# Reading a nanobody interface on MsrB

An isoleucine on a loop lay at the heart of this site, with both its side chain and its backbone within a binder's reach. It belonged to our target, the bacterial peptide methionine sulfoxide reductase MsrB.

The target sequence: MPRQDEAVAQDKSGDVEKVTIVEVASDGTTKGAVTVDKVVRTKEEWKERLTDEQYYVTREKGTERAFTGKYNKHYEDGVYKCIGCGTPLFASGTKYESGTGWPSFYEPVAEENIDEKMDLSYGMIRTEVLCKRCDAHLGHVFTDGPQPTGLRYCMNSASLDFEPEKKAPSEK

The starting nanobody: QLQLVESGGGLVQAGGSLRLSCTASGSTSLSGWFRQGPGKEREFVAYINLYRNKIYYADSVKGRFTISRDNAKNTLYLQMNSLKSEDTAVYYCAAQDKNNGDKQVWGKGTRVTVSS

Predicted starting complex, target first:
Amino acid sequence: MPRQDEAVAQDKSGDVEKVTIVEVASDGTTKGAVTVDKVVRTKEEWKERLTDEQYYVTREKGTERAFTGKYNKHYEDGVYKCIGCGTPLFASGTKYESGTGWPSFYEPVAEENIDEKMDLSYGMIRTEVLCKRCDAHLGHVFTDGPQPTGLRYCMNSASLDFEPEKKAPSEK
Amino acid sequence: QLQLVESGGGLVQAGGSLRLSCTASGSTSLSGWFRQGPGKEREFVAYINLYRNKIYYADSVKGRFTISRDNAKNTLYLQMNSLKSEDTAVYYCAAQDKNNGDKQVWGKGTRVTVSS
Repeated sequence: MPRQDEAVAQDKSGDVEKVTIVEVASDGTTKGAVTVDKVVRTKEEWKERLTDEQYYVTREKGTERAFTGKYNKHYEDGVYKCIGCGTPLFASGTKYESGTGWPSFYEPVAEENIDEKMDLSYGMIRTEVLCKRCDAHLGHVFTDGPQPTGLRYCMNSASLDFEPEKKAPSEK
Repeated sequence: QLQLVESGGGLVQAGGSLRLSCTASGSTSLSGWFRQGPGKEREFVAYINLYRNKIYYADSVKGRFTISRDNAKNTLYLQMNSLKSEDTAVYYCAAQDKNNGDKQVWGKGTRVTVSS
């Protein structure tokens, strides 16, 4: 049963903005691309839906302190989704220990599900990673990651919501 | 320890070309180029994301400069064509040190002077 957002922003012509994302099963396998409404909410609506830390990270581009996030040392099987809109972002199979103190992935579930923007803040040059559907700030991506991609998606736990893999019922 | 070394700068006439190189010692996230002209703040020039070849340029250099990377040599390049006097600057490459909170590290820079 699909989840509906209560509000979507209109573009300048009054049409609802659409984006294409890839849906995935709880084990990270692709279910296919879908076109959905972009999730746009006011600051007040986001504050009602998110904790202060989640809002700070996702809407104010904050960074959680290293080694404090709940997913830093989290390695259960499943899918990490956007805390704001539930878009699947990373599968557990791409998570690895980077030693940085933030949850790190070498690949998203689909490139369609994220955006990347250049970030020059603090005199640095980094690539910001955002959720495609709701523009939540997730973290940054770096080129010092492991094989096969060489990438390190360095994410804030506060931007993620983990869905455990649903496994076939086991015998007793 | 981590070191970044830029090279390829020099004196060139307007309309000319130069190719800058940046080499890093050790594993690092080489990311892009900045420059600092006389009396100006350091400014962004170009950035490349290695895996997807997503490339960003400052508006002032778009169409004239080309950034590229050689993974095997851990080297970042900046091809500068159609140079203008406004491009006169010290050019720096930048990297992030994942072992120190992704803090940015700078090279010593290479000087480019464009004469009329």

Around that residue, Ile125, MsrB offered greasy Met118, Leu120 and Met124, and a second stretch running from Val141 to Tyr153. Every change was made in the binder, on the best design so far, and numbering is sequential, without an antibody scheme. The structures and binding effects may be believable, but all were computed and none measured.

## 1. Tyr47→Val, Asp102→Glu, Gln104→Arg

Tyr47 touched MsrB's Met118, Ile125 and Thr127, Asp102 paired with its Arg152, and Gln104 hydrogen-bonded to its loop backbone. With these changes, the binder was predicted to underperform the starting design. No reliable pose emerged, and no single change could be blamed.

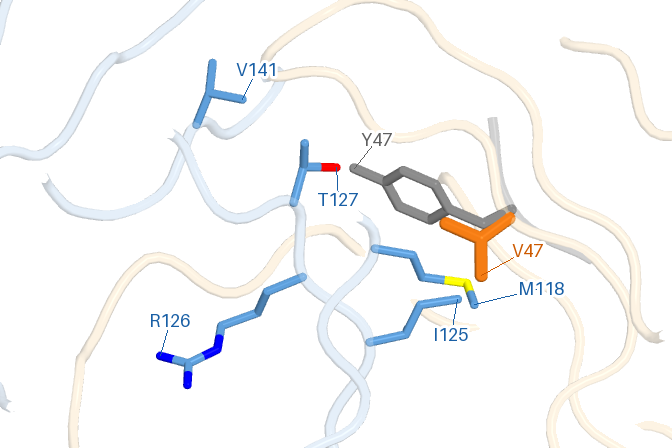
Tyr47→Val overlaid on the earlier pose, with the old side chain gray, the new orange, and target residues including Met118, Ile125 and Thr127 blue. These views use one predicted model apiece and draw its polar contacts as dashes; the discussion ignores those that don't recur across predictions.

## 2. Tyr51→Trp

Tyr51 rested against the target's Leu151. After the change, predicted binding deteriorated. The pose was uncertain, though perhaps the larger ring fitted poorly in this version of the interface.

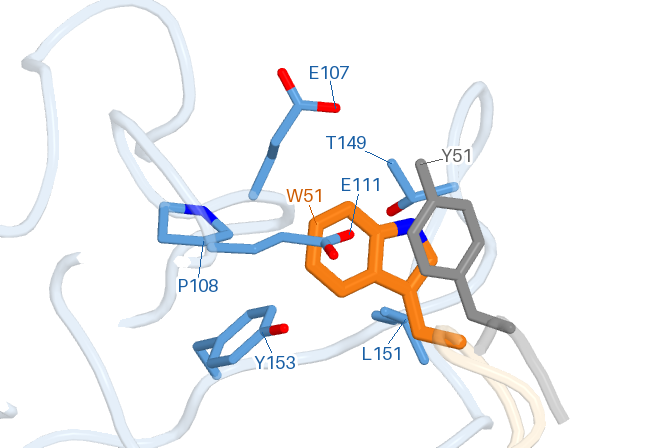
Tyr51→Trp overlaid on the earlier pose, near target Leu151 and Tyr153.

## 3. Leu50→Phe, Gln96→Gly, Asp102→Glu

Leu50 touched MsrB's Thr143, Gln96 hydrogen-bonded to its Ile125 backbone, and Asp102 paired with its Arg152. The computed outcome against the best design so far was a loss. The mutant could not be placed confidently. Glycine's inability to keep glutamine's hydrogen bond may have contributed.

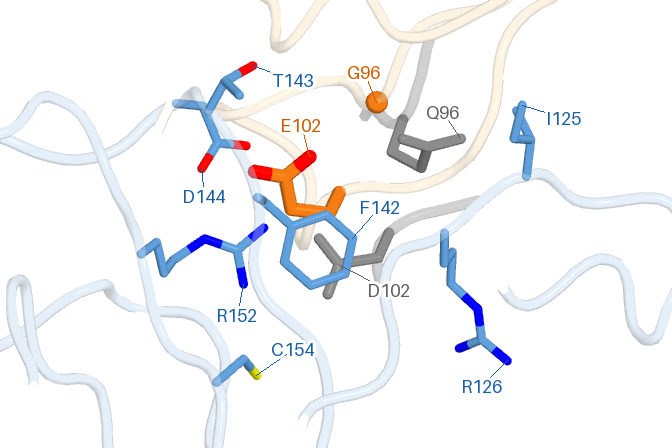
Asp102→Glu and Gln96→Gly overlaid on the earlier pose, near target Ile125, Phe142 and Arg152.

## 4. Lys103→Arg

Lys103 had no lasting contact with MsrB. Arginine left the modelled binder neither tighter nor looser, and was not kept. It also stayed clear of the target, probably explaining the tie, although binder Tyr47 gained a hydrogen bond to the target's Thr127 backbone.

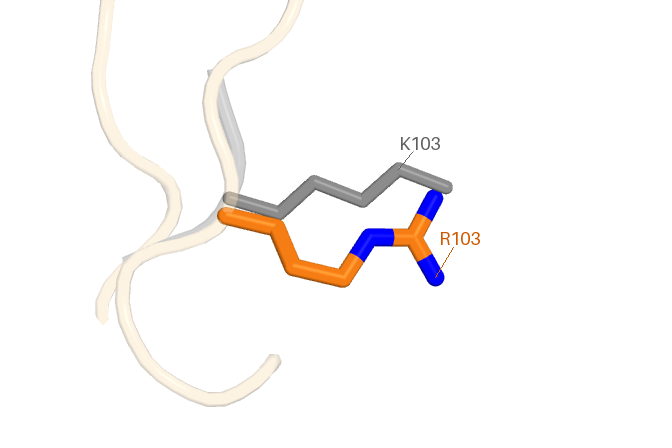
Lys103→Arg, with no target residue near enough to draw.

## 5. Gln104→Asn

Gln104 hydrogen-bonded to the backbone of MsrB's Gly123 and Ile125 and leaned on Met124. With asparagine, the binder was predicted to underperform the best design so far. There was no dependable pose, but the shorter amide may have struggled to span both backbone sites.

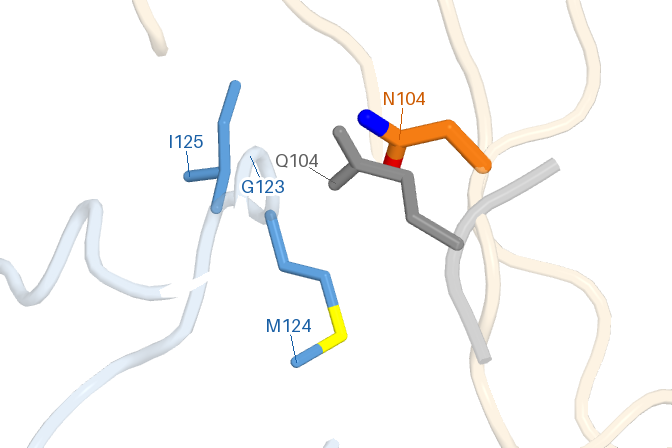
Gln104→Asn beside target Gly123, Met124 and Ile125.

## 6. Tyr51→Ala, Arg52→Tyr, Gln96→Phe

Tyr51 touched MsrB's Leu151, Arg52 formed salt bridges with its Glu111 and Glu116, and Gln96 held its Ile125 backbone. Modelled binding deteriorated. The new contacts were unresolved; losing the ring, the charge or the amide could each have mattered.

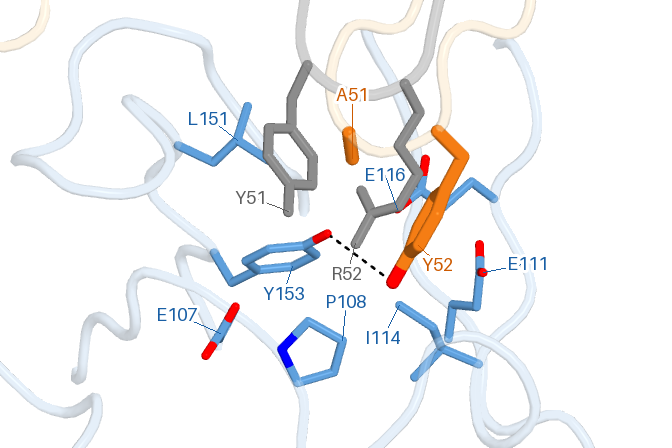
Arg52→Tyr and Tyr51→Ala near target Glu111, Glu116 and Leu151.

## 7. Asp102→Tyr

Asp102 lay on MsrB's Phe142 and paired with its Arg152, close to the like-charged Asp144. The predicted outcome was a loss. No trustworthy pose resulted, but the salt bridge may have been worth more than any relief from repulsion.

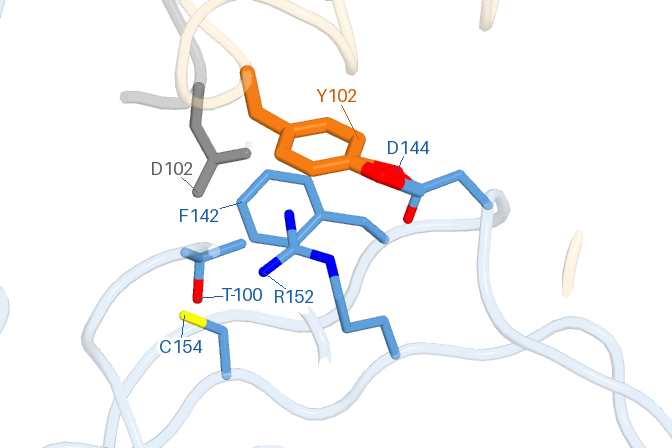
Asp102→Tyr among target Phe142, Asp144 and Arg152.

## 8. Ser29→Gly, Leu30→Gly, Lys98→Arg

Ser29 hydrogen-bonded to the backbone of MsrB's Thr143, which Leu30 grazed, while Lys98 lay against target Asp144 and Arg152. These changes likely made a looser binder, by prediction. Its placement was unclear, and adjacent glycines may have left the binder's loop too flexible.

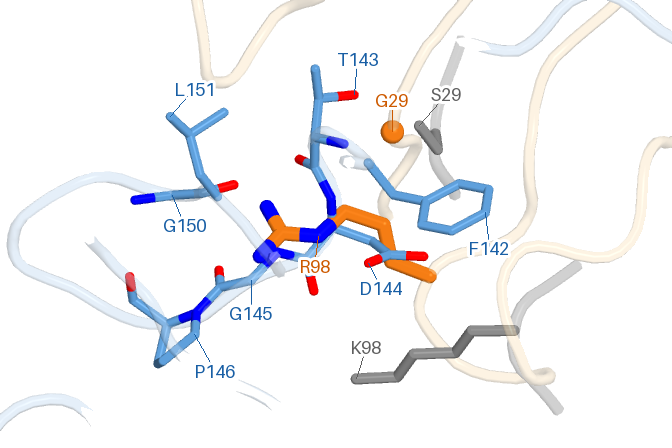
Lys98→Arg and Ser29→Gly overlaid on the earlier pose, near target Thr143 and Asp144.

## 9. Tyr47→Val

Tyr47 covered MsrB's Met118 and Ile125 and hydrogen-bonded to its Thr127. With valine alone in place, the binder was predicted to outperform the best design so far, and the change was carried forward.

Val47 kept both greasy contacts, and the pose shifted. Binder Asp102 gained hydrogen bonds to target Thr143, while binder Phe44, Leu50 and Gln96 gave up some packing. The smaller side chain probably let the nanobody settle differently.

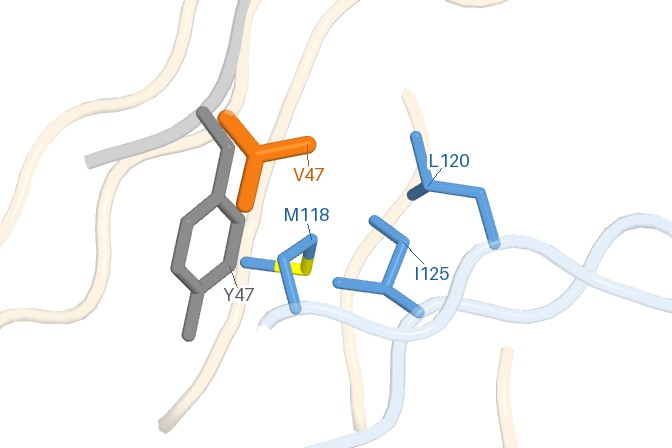
Tyr47→Val near target Met118, Leu120 and Ile125, with the old binder overlaid on the new pose.

## 10. Ser29→Ala

Ser29 now sat against the target's Thr143. Computed binding deteriorated after the change. Alanine made no stable contact, suggesting that the hydroxyl helped hold this edge in this setting.

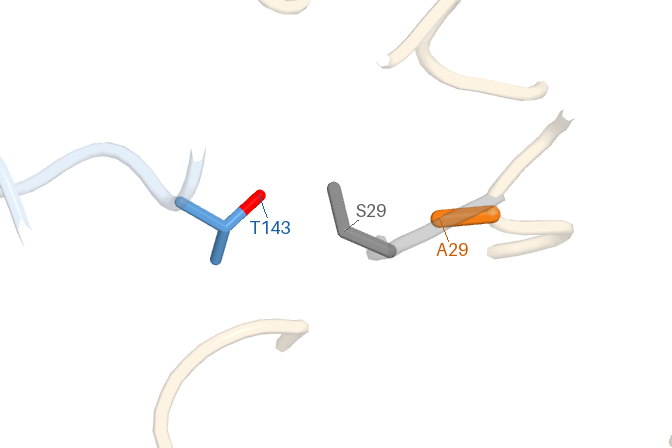
Ser29→Ala beside target Thr143.

## 11. Leu30→Tyr, Gly32→Ala, Tyr56→Phe

Leu30 touched MsrB's Ile125 and Arg126, Gly32 brushed its Ile125, and Tyr56 met its Met118. Against the best design so far, the modelled outcome was a loss. Tyr30 traded target Arg126 for hydrogen bonds to Thr127, while Ala32 and Phe56 kept the old partners. These contacts did not explain the decline.

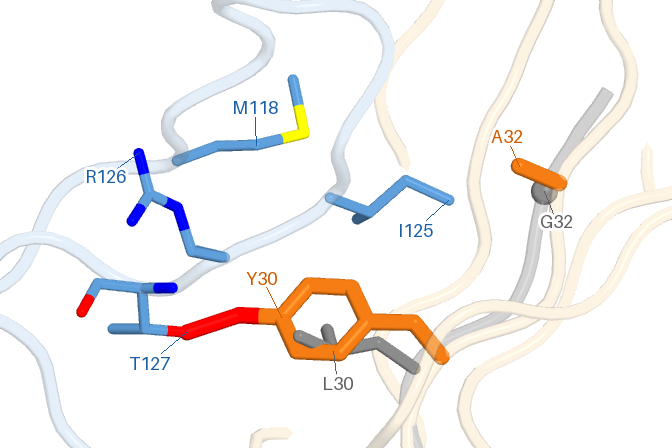
Leu30→Tyr and Gly32→Ala near target Ile125, Arg126 and Thr127.

## 12. Tyr51→Ser

Tyr51 still leaned on the target's Leu151. Serine was predicted to make a far looser binder. No convincing pose emerged, but so small and polar a residue probably could not replace the ring's hydrophobic contact.

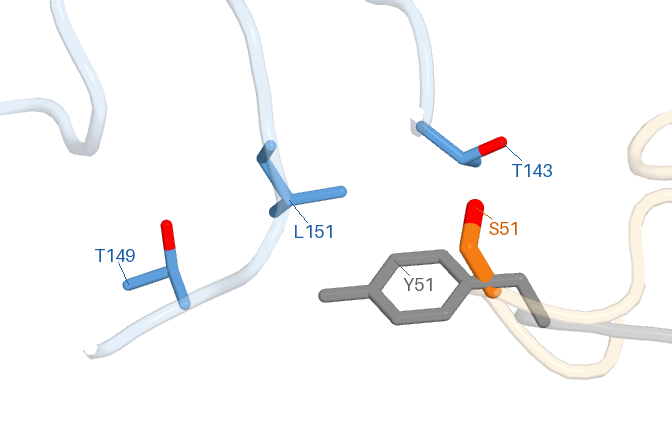
Tyr51→Ser near target Thr143, Thr149 and Leu151.

## 13. Asp102→Ile

Asp102 touched MsrB's Phe142 and hydrogen-bonded to its Thr143. With isoleucine, the binder was expected to fall far short of the best design so far. The pose was unreliable, though a greasy side chain presumably suited these polar surroundings poorly.

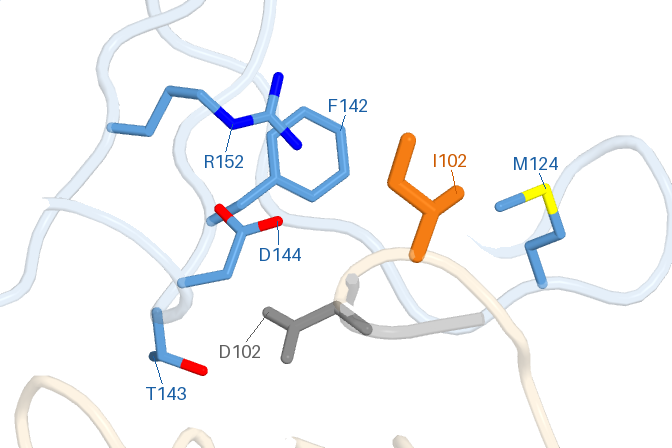
Asp102→Ile among target Phe142, Thr143 and Arg152.

## 14. Ser31→Met

Ser31 only grazed the target's Ile125. After the change, predicted binding improved greatly, and methionine was kept alongside Val47.

Met31 hardly reached that isoleucine either. Elsewhere, binder Tyr51 gained a hydrogen bond to MsrB's Thr127 and packing against its Thr143. That threonine now bonded to the backbone of binder Lys98 instead of Asp102, and binder Arg52 lost its salt bridge to target Glu111. The benefit therefore seemed indirect, perhaps through repositioned binding loops.

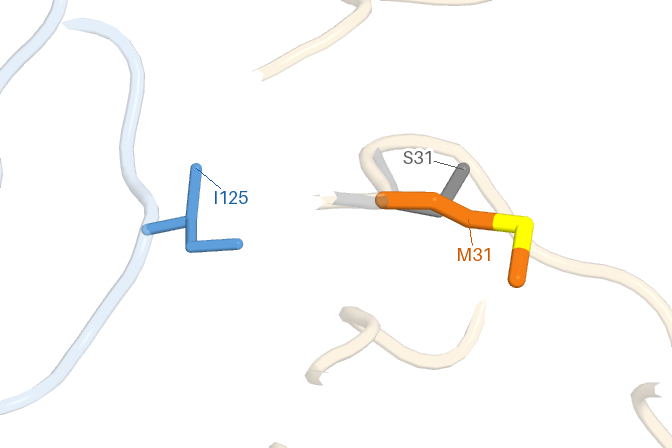
Ser31→Met beside target Ile125.

## 15. Ser29→His, Tyr51→Leu, Arg52→Tyr

Ser29 met MsrB's Thr143, Tyr51 engaged its Thr127, Thr143 and Leu151, and Arg52 held its Glu116 and Tyr153. The computed outcome was a heavy loss. No pose could be trusted. Removing the salt bridge and the aromatic contact were both plausible causes, but neither was isolated.

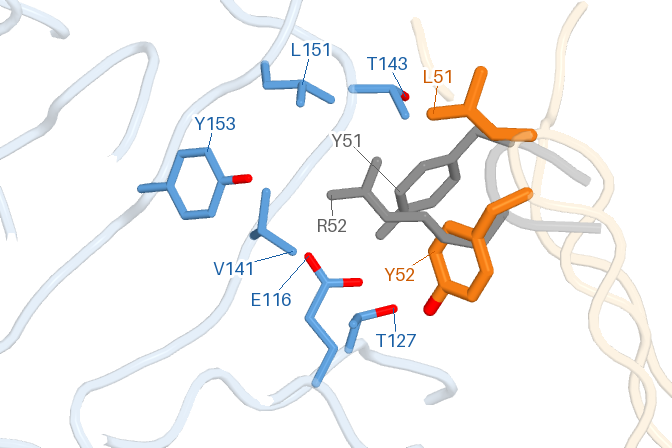
Arg52→Tyr and Tyr51→Leu overlaid on the earlier pose, near target Glu116, Leu151 and Tyr153.

## 16. Asp102→Gly

Asp102 was once again paired with the target's Arg152. Glycine likely made the modelled binder looser than the best design so far. It merely skimmed MsrB's Met124 and Phe142, so the missing salt bridge was the probable cost.

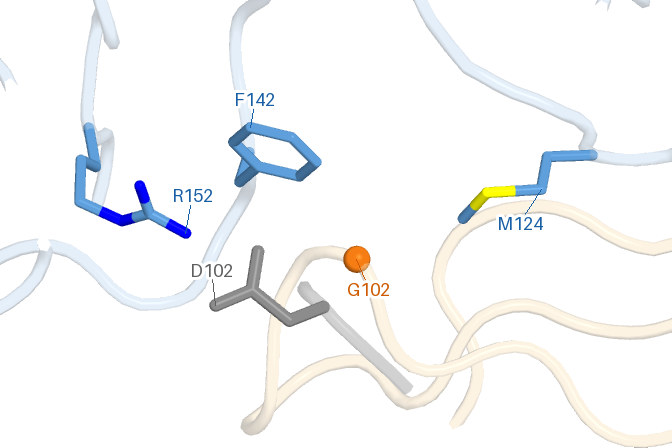
Asp102→Gly near target Met124, Phe142 and Arg152.

## 17. Ser29→Ala, Tyr51→Trp, Gln104→Asn

Ser29 touched MsrB's Thr143, Tyr51 reached its Thr127, Thr143 and Leu151, and Gln104 bonded to its backbone at Gly123 and Ile125. With all three changes, the binder was predicted to outperform the best design so far, and they were kept.

Ala29 stayed against the threonine. Trp51 gave up the hydrogen bond to target Thr127 but spread across Val141, Thr143 and Leu151. Asn104 kept the bond to target Ile125, while binder Trp106 took over the one to Gly123. Each change had fared worse alone in an earlier design, so the new background or their combination may have made the difference.

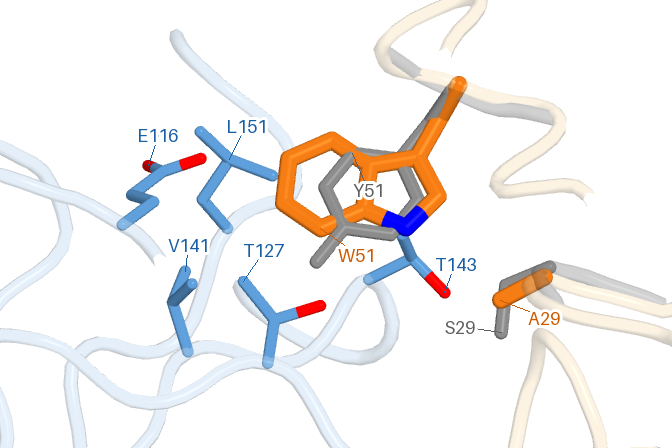
Tyr51→Trp and Ser29→Ala near target Val141, Thr143 and Leu151.

## What MsrB asked of a binder

Mutant 17 was the best overall, with predicted binding far better than the start and a confidently modelled interface. It carried Ser29→Ala, Ser31→Met, Tyr47→Val, Tyr51→Trp and Gln104→Asn.

Its sequence: QLQLVESGGGLVQAGGSLRLSCTASGSTALMGWFRQGPGKEREFVAVINLWRNKIYYADSVKGRFTISRDNAKNTLYLQMNSLKSEDTAVYYCAAQDKNNGDKNVWGKGTRVTVSS

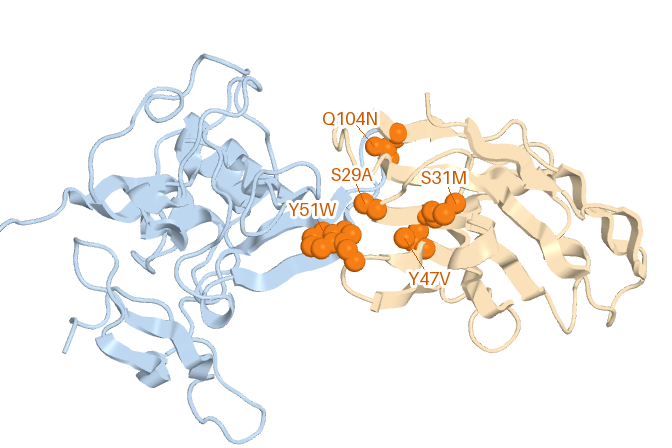
The final complex, with MsrB pale blue, the binder pale orange and side chains differing from the start as orange spheres.

The predictions favored hydrophobic cover for MsrB's Met118, Leu120 and Ile125, supplied by binder Leu30, Phe34, Phe44, Tyr56 and a compact Val47. They favored hydrogen bonds to the target's loop backbone, from amides at binder positions 96 and 104 and from Trp106. They also preferred an aromatic ring at 51 against target Leu151, arginine at 52 opposite target Glu116, aspartate at 102 opposite target Arg152, and methionine at 31, apparently as indirect support.

They argued against a small polar residue at 51 and against every replacement tried for Asp102. Replacing Arg52 or Gln96 also looked unwise, though neither was tested alone. At positions 29, 51 and 104, the predicted value of a change appeared to depend on the rest of the binder.